Mutations in a minibinder against dihydrofolate reductase

Target, dihydrofolate reductase: MTGPELFLVFARAQNGVIGQNGRLPWHIPADLAHFKRLTMGTPMIMGRATYDSLPGVLPGRRHIVLTRDEDWSGEDAEIAHDFDSAIHLANAARIAVIGGADVFAQAMPLARRIEMTEVHRDFEGDVTMPAPPADEWEETGRTDCPEDGNRPAYSFVTLRRRA

Starting binder, 92 residues: MDKEIREKMKELLNEMDLLMMELAHISGRQAERLKEIRKEFNKRKKEFLKYYRMASPENRKLVKEYFETLLRGYKKGYRKALKKVEEYRRKQ

Structure prediction before any mutation:
């Protein structure tokens, strides 16, 4: 066990969509509560698009924004210009990675855990992600939640990297 | 009693946090939902402040920074959502 534990947090539709126009194409209140529980007290690494998609600064969690733009600044944001610098800046035993797709791709080789919400419906979107490969990632937890009115069924899934 | 006040404040902050996070999902055509969010947030803020004034100095300290950060986030998120609603209406 060397270095901090990086874990990815994202929701993924049945067809692989994770975003549309810089936001989630669904609204699932239980998933918002789940996200809060997972990230509270933990620094969050994200790209600019994800930062801009937040309503504002989320209390109780540091915002580390990964951008190549040296002149960019954001309210209550810490800035890093490459992924290794972001990890160093986080300076924590556990670090959440919350998107977008490019930041997930950079984090994936280093991550040991994924907290994925499976949204059991197809959605239109402009950002997709493949399912984590089953030969690399073992499902170690699952909570299934049924469809509720206009809200799709979903599952909270914990994946850990296979030894 | 002091424990009960702390727990009520935390409950209200959680509800307000979720309302704030919902603002990111408001589309331009959802003016009525945006009004509901504002009403529900303000109702809970008023109730939170009632308990905050009753709370011990120790319990106020525990929640103060979280509450202040939450208010800043809500104001920004509300402006973003309102802008989307206003832009939609101009195009109708």
């Amino acid at each position: 066990m060397t270095g901090p534990e990086l874990f990815l947090v994202f929701a993924r539709a049945q067809n692989g969509v994770i975003g549309q126009n810089g936001r989630l194409p669904w609204h699932i209140p239980a998933d918002l509560a789940h996200f809060k529980r997972l990230t509270m007290g933990t620094p969050m690494i994200m790209g600019r698009a994800t930062y801009d998609s937040l309503p504002g600064v989320l209390p109780g969690r540091r915002h580390i924004v990964l951008t190549r733009d040296e002149d960019w600044s954001g309210e209550d944001a810490e800035i890093a210009h490459d992924f290794d610098s972001a990890i160093h800046l986080a300076n924590a035993a556990r670090i959440a990675v919350i998107g977008g797709a490019d930041v997930f791709a950079q984090a994936m080789p280093l991550a040991r855990r994924i907290e994925m919400t499976e949204v059991h419906r197809d959605f239109e979107g402009d950002v997709t992600m493949p399912a984590p490969p089953a030969d690399e990632w073992e499902e170690t937890g699952r909570t299934d939640c049924p469809e509720d009115g206009n809200r799709p069924a979903y599952s909270f899934v914990t994946l850990r990297r296979r030894a | 009693m002091d424990k009960e006040i702390r727990e009520k404040m935390k409950e209200l902050l959680n509800e307000m946090d979720l309302l704030m996070m919902e603002l990111a999902h408001i589309s331009g055509r959802q003016a009525e939902r945006l009004k509901e969010i504002r009403k529900e947030f303000n109702k809970r803020k008023k109730e939170f402040l009632k308990y905050y004034r009753m709370a011990s100095p120790e319990n106020r300290k525990l929640v103060k920074e979280y509450f202040e950060t939450l208010l800043r986030g809500y104001k920004k998120g509300y402006r973003k959502a309102l802008k989307k609603v206003e832009e939609y209406r101009r195009k109708q």

The site on the target combines helical residues (L32, A33, F35, K36, D52 and S53) with loop residues, including R23 to P29, M40, L54 to R61, E75 and D76. Helix 1 of the starting binder runs past target L24, H27, L32, K36 and P55. Helix 3 covers target M40 and P59, hydrogen-bonds to the backbone between D52 and P55, and forms salt bridges with E75 and D76.

All structures and binding effects described here come from computation, not experiment. Each design is made from, and compared with, the best one so far, called the template. Mutations are always in the binder.

1. D17E with Y66L leaves computed binding about the same. In helix 1, E17 keeps the salt bridges of D17 to target K36 and R61, and its extra methylene reaches target P59. In helix 3, L66 still packs against P59 but gives up the tyrosine's hydrogen bond to K36 and its contact with target M40. Gains and losses may cancel, and the starting binder remains the template.

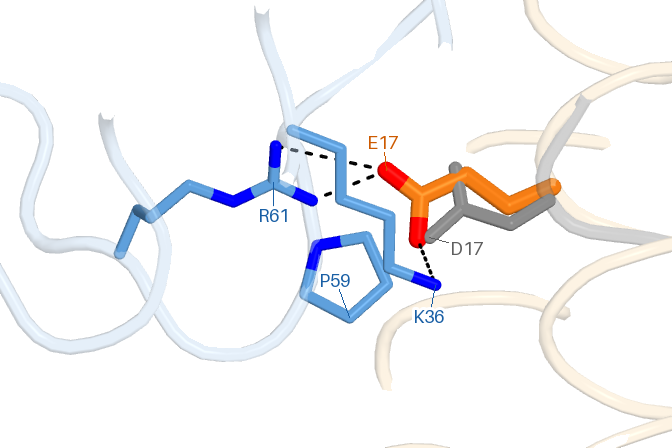
Close-up of D17E with target K36, P59 and R61, showing the old side chain in gray, the new one in orange and target residues in blue. These views use one predicted model apiece and draw its polar contacts as dashes; some don't hold up in repeat predictions, and the text doesn't count them.

2. With H25Y and T69I, no real change in affinity is expected. At position 25 in helix 1, the larger ring adds packing against target W26 and L32 but loses the histidine's hydrogen bond to the W26 backbone. I69, in helix 3, touches target V57 as well as P59, while binder L18 slips off L32. The added nonpolar contact brings no net predicted benefit, and neither mutation is kept.

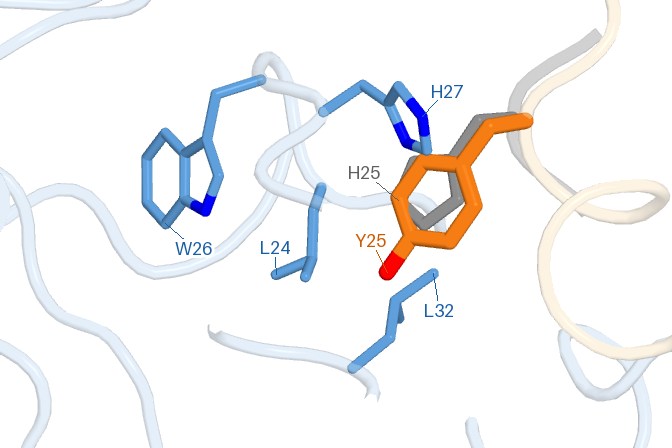
H25Y beside target L24, W26, H27 and L32.

3. L18Y and M21Y together are predicted to diminish binding sharply. In the template, both helix 1 residues lie against target L32, and L18 also meets A33. The variant cannot be placed on the target with confidence, so its contacts are unknown. Two rigid aromatic rings may be too bulky for a surface that accommodates leucine and methionine.

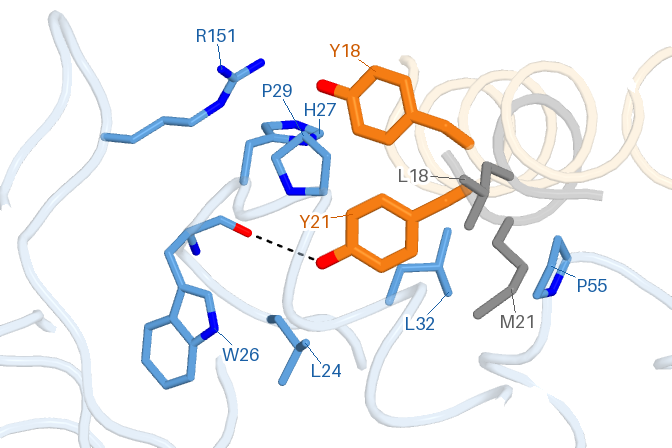
M21Y and L18Y with target residues including L24, W26, H27, P29, L32 and P55.

4. The pair L70I and R72D is expected to reduce affinity greatly. In helix 3 of the template, L70 rests on target P59 and R72 forms a salt bridge with target D76. No reliable binding mode emerges for the variant. Aspartate would put a negative charge near target E75 and D76, and isoleucine branches closer to the backbone than leucine, so either could be responsible.

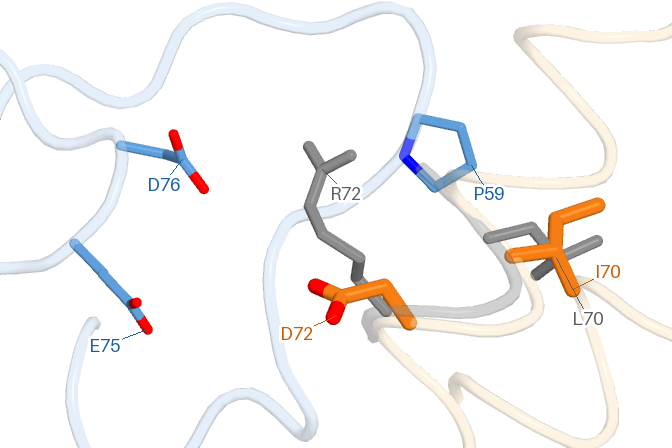
R72D and L70I with target P59, E75 and D76.

5. With H25Q and Y66F, the modelled interaction gets stronger. Q25 packs against target H27 and L32, giving up the histidine's contacts with L24 and the W26 backbone. F66 lacks the hydroxyl that bonded to target K36, but keeps M40 and P59 and adds G60, while binder L18 gains contact with K36. A plain aromatic ring may suit this largely nonpolar patch, although the two mutations cannot be credited separately. This design becomes the template.

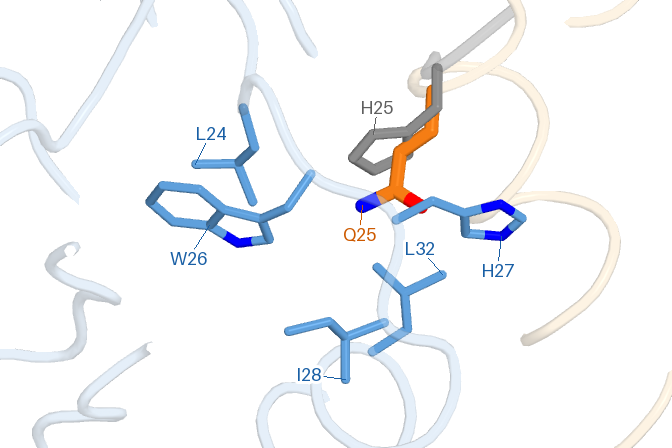
H25Q with target L24, W26, H27, I28 and L32.

6. L18I plus L70F is predicted to destabilize the complex severely. The two leucines of the template cover different patches, L18 on target A33 and K36, and L70 on target P59. Both replacements are hydrophobic, yet the variant's position on the target is uncertain. Shape may therefore matter at one or both sites, since isoleucine is beta-branched and phenylalanine is larger and flat.

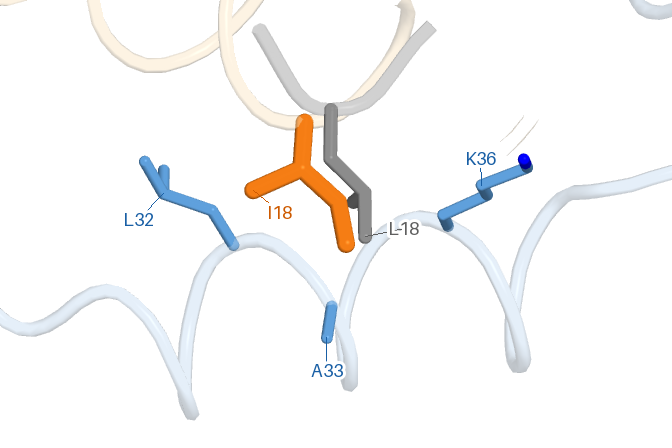
L18I next to target L32, A33 and K36.

7. Computed binding goes down steeply with N14E and Q25W. In helix 1, E14 replaces the asparagine's hydrogen bonds to target K36 with a salt bridge. W25 keeps target H27 and L32, adds L24, and forms hydrogen bonds involving R23 and the W26 backbone. These contacts look favorable and do not explain the result. The template is unchanged.

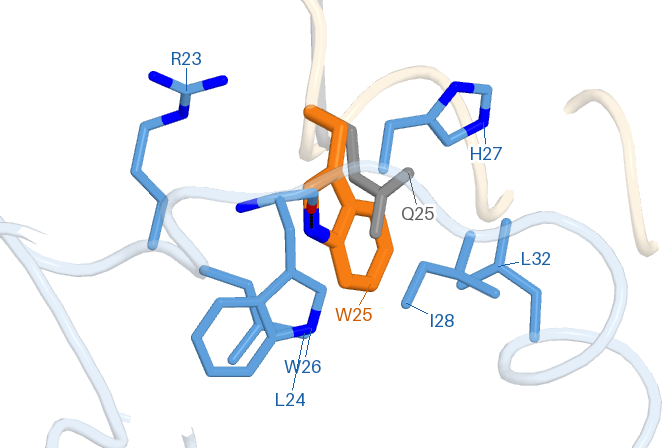
Q25W among target R23, L24, W26, H27, I28 and L32.

8. E22D with K84N is expected to reduce affinity. The shorter D22, in helix 1, keeps the hydrogen bond to target H27 but no longer packs against it, and binder Q25 loses its hold on H27 and L32. In helix 3, N84 removes a positive charge close to target R23 and only grazes that residue. Any relief from repulsion appears to be outweighed by the looser fit around H27.

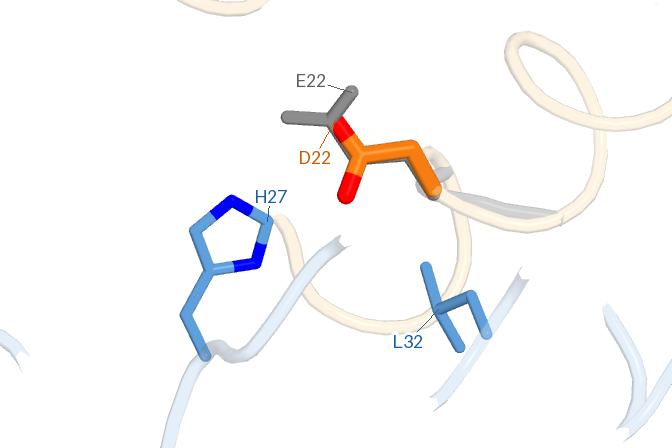
E22D with target H27 and L32.

9. When M20W is combined with M21S, the modelled interaction gets much weaker. These helix 1 methionines span a hydrophobic stretch in the template, with M20 on target P55 and L58, and M21 on target L32, F35 and K36. The variant has no dependable pose. Serine is too small and polar to fill the space of M21, and tryptophan may crowd the loop, but their effects are not separated.

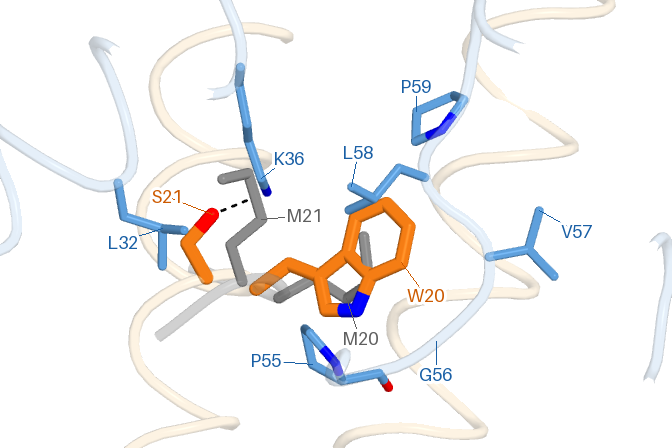
M20W and M21S with target L32, K36 and the loop from P55 to P59.

10. L18M and Q25K are predicted to cause a large drop in binding. The template has L18 against target A33 and K36, and Q25 against target H27 and L32, whereas the variant's contacts cannot be assigned with confidence. Lysine could bring an unpaired charge near L32, and methionine may fit less well than leucine. Each replacement of L18 so far has accompanied a large predicted loss, though always alongside another mutation.

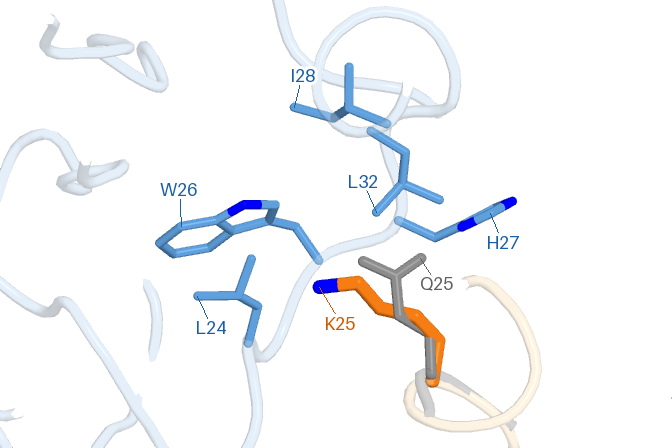
Q25K with target L24, W26, H27, I28 and L32.

11. N14D with A24G is expected to enhance affinity. D14 forms a salt bridge with target K36 where asparagine made hydrogen bonds. G24, also in helix 1, loses the methyl group that rested on target P55 and only brushes S53 and P55. Binder Q25 trades packing on target H27 for hydrogen bonds with H27 and R23, perhaps because glycine lets the helix end settle differently. The salt bridge alone is an uncertain explanation, since E14 also made one in design 7. Both mutations enter the template.

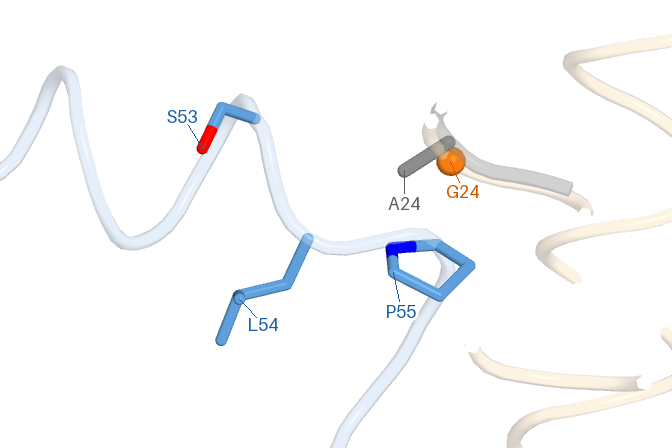
A24G near target S53, L54 and P55.

12. Computed binding goes down with L23S and K80D. Position 23, in helix 1, hardly meets target P55 with either side chain. In helix 3, K80 donates hydrogen bonds to the backbone of target D52 and L54, whereas D80 makes no lasting contact. Aspartate cannot donate to backbone carbonyls and may be repelled by D52, making it the likelier cause. Small packing gains elsewhere do not compensate.

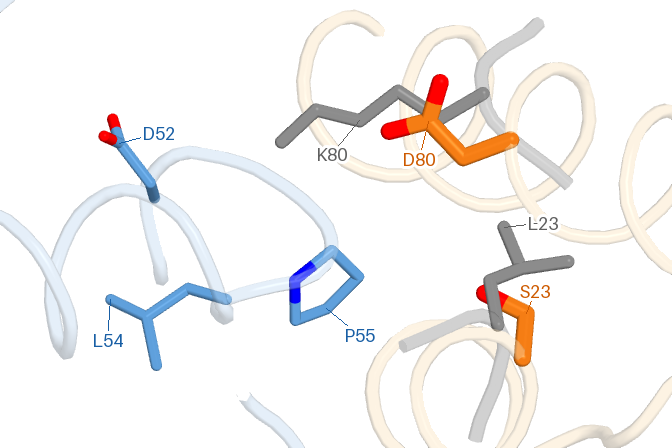
K80D and L23S with target D52, L54 and P55.

13. I26L together with L70E is predicted to destabilize the complex. Binder position 26 lies in a loop and stays at the fringe of target R23. E70 still reaches target P59, but places a carboxylate where leucine offered a nonpolar surface to the proline ring, which is probably unfavorable. Binder Q25 also loses its hydrogen bond to target H27.

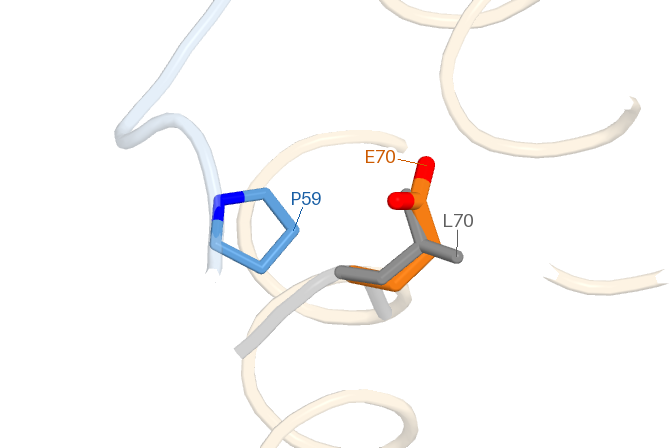
L70E against target P59.

14. The modelled interaction gets weaker with L13K and D17E. E17 reproduces the aspartate's contacts, packing on target K36 and P59 and pairing with K36 and R61. In the same helix, L13 only skims K36, and K13 makes no consistent contact. The contacts leave the loss largely unexplained. Because D17E was tolerated in design 1, suspicion falls on the added positive charge near K36.

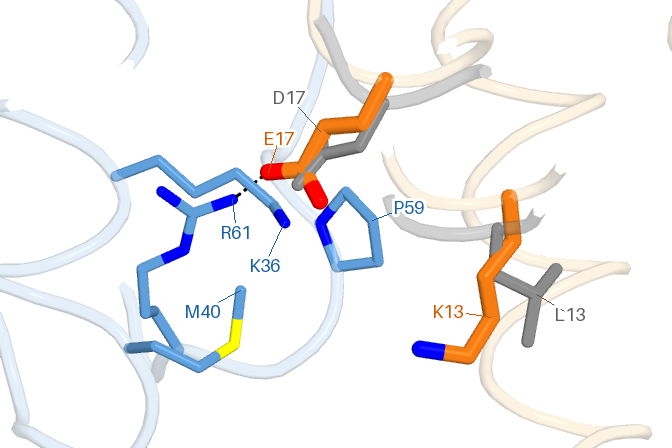
D17E and L13K with target K36, M40, P59 and R61.

15. Q30M with G73S is predicted to boost binding. In the binder loop after helix 1, Q30 had no stable partner, whereas M30 packs against target H27. In helix 3, G73 only grazed the target, whereas S73 packs on G56 and hydrogen-bonds to the V57 backbone. Binder E22 gains contact with target L32 as L18 loses it, and Q25 returns from hydrogen bonding with H27 to packing on it. Both mutations recruit a nearly idle position, so either may contribute, and both are carried forward.

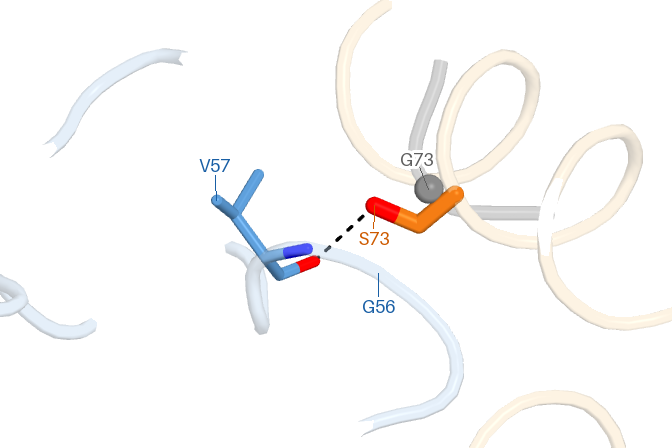
G73S beside target G56 and V57.

16. F66L and R72L are expected to reduce affinity. L66 keeps target P59 but loses M40 and G60, and binder D17 also leaves P59. L72 abandons the arginine's salt bridges to target E75 and D76 and finds no steady replacement. Leucine at 66 was tolerated in design 1, on a different template, so the lost charge pairing may be the larger factor.

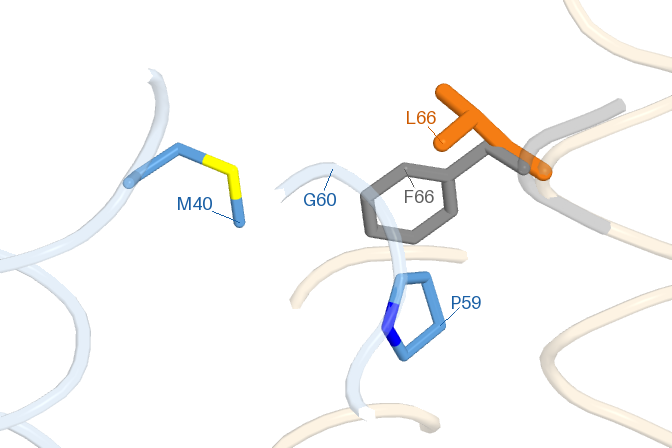
F66L with target M40, P59 and G60.

17. With D17H and E22K, computed binding goes down drastically. In the template, D17 pairs with target K36 and R61, while E22 hydrogen-bonds to target H27 and packs on H27 and L32. The variant yields no trustworthy pose. Removing two acids from helix 1 and adding a lysine probably spoils its match to the basic residues of this face.

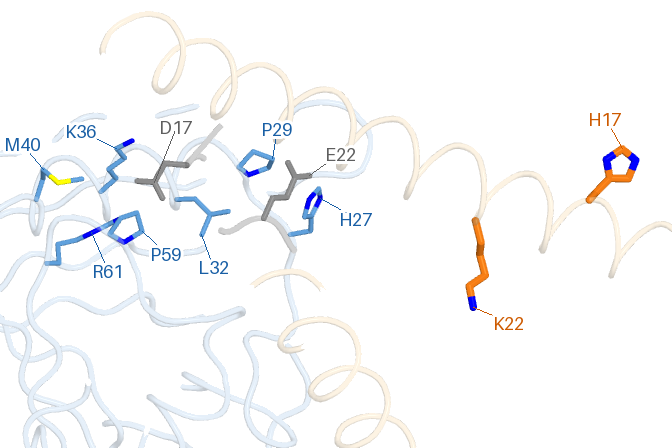
E22K and D17H, laid onto the template's pose, with target H27, P29, L32, K36, M40, P59 and R61.

18. G24N with M30N is predicted to diminish binding. N24 packs against target P55, which glycine hardly touched, but the shorter, polar N30 loses the methionine's contact with target H27. This is consistent with a useful role for M30, although a cost from the added side chain at 24 cannot be excluded. The template is retained.

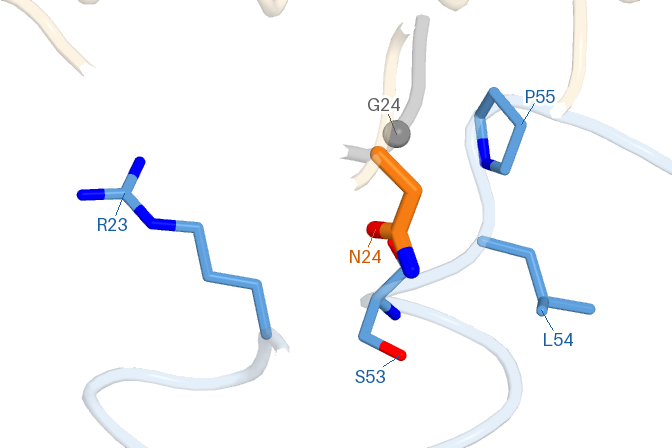
G24N with target R23, S53, L54 and P55.

The best design overall is design 15, which carries N14D, A24G, H25Q, Q30M, Y66F and G73S. It has a confidently modelled interface and is predicted to bind far better than the starting binder.

Final binder: MDKEIREKMKELLDEMDLLMMELGQISGRMAERLKEIRKEFNKRKKEFLKYYRMASPENRKLVKEFFETLLRSYKKGYRKALKKVEEYRRKQ

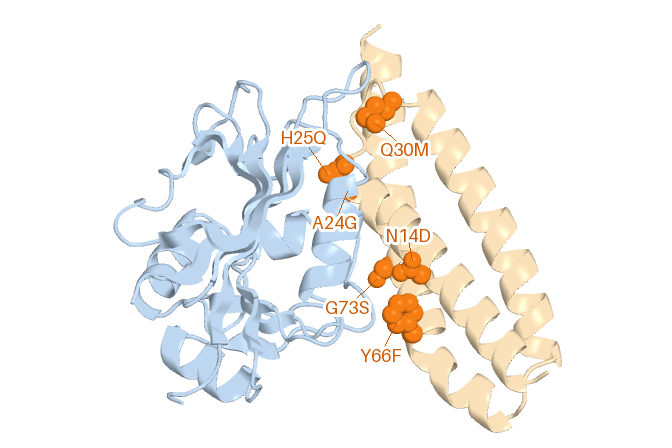
The whole final complex, with the target in pale blue, the binder in pale orange and side chains that differ from the start as orange spheres.

Because mutations come in pairs, preferences at single positions are inferences. On helix 1, the predictions favor aspartate at 14 and an acid at 17, facing target K36 and R61. They favor L18, M20 and M21 over the hydrophobic surface of target L32, A33, F35, P55 and L58, with a small residue at 24. Around target H27, they favor glutamate at 22, glutamine at 25 and methionine at 30.

On helix 3, the predictions favor F66 and L70 against target P59, and a small hydrogen-bonding side chain at 73 for the V57 backbone. Binder G77 bonds to the P55 backbone, R72 and K76 meet the acidic E75 and D76, and K80 serves the backbone of D52 and L54. The predictions disfavor reversing the charges at 22, 72 or 80, removing the acid at 17, introducing aromatic bulk at 18, 20 or 21, and replacing the leucines at 18 and 70, even with other hydrophobic residues.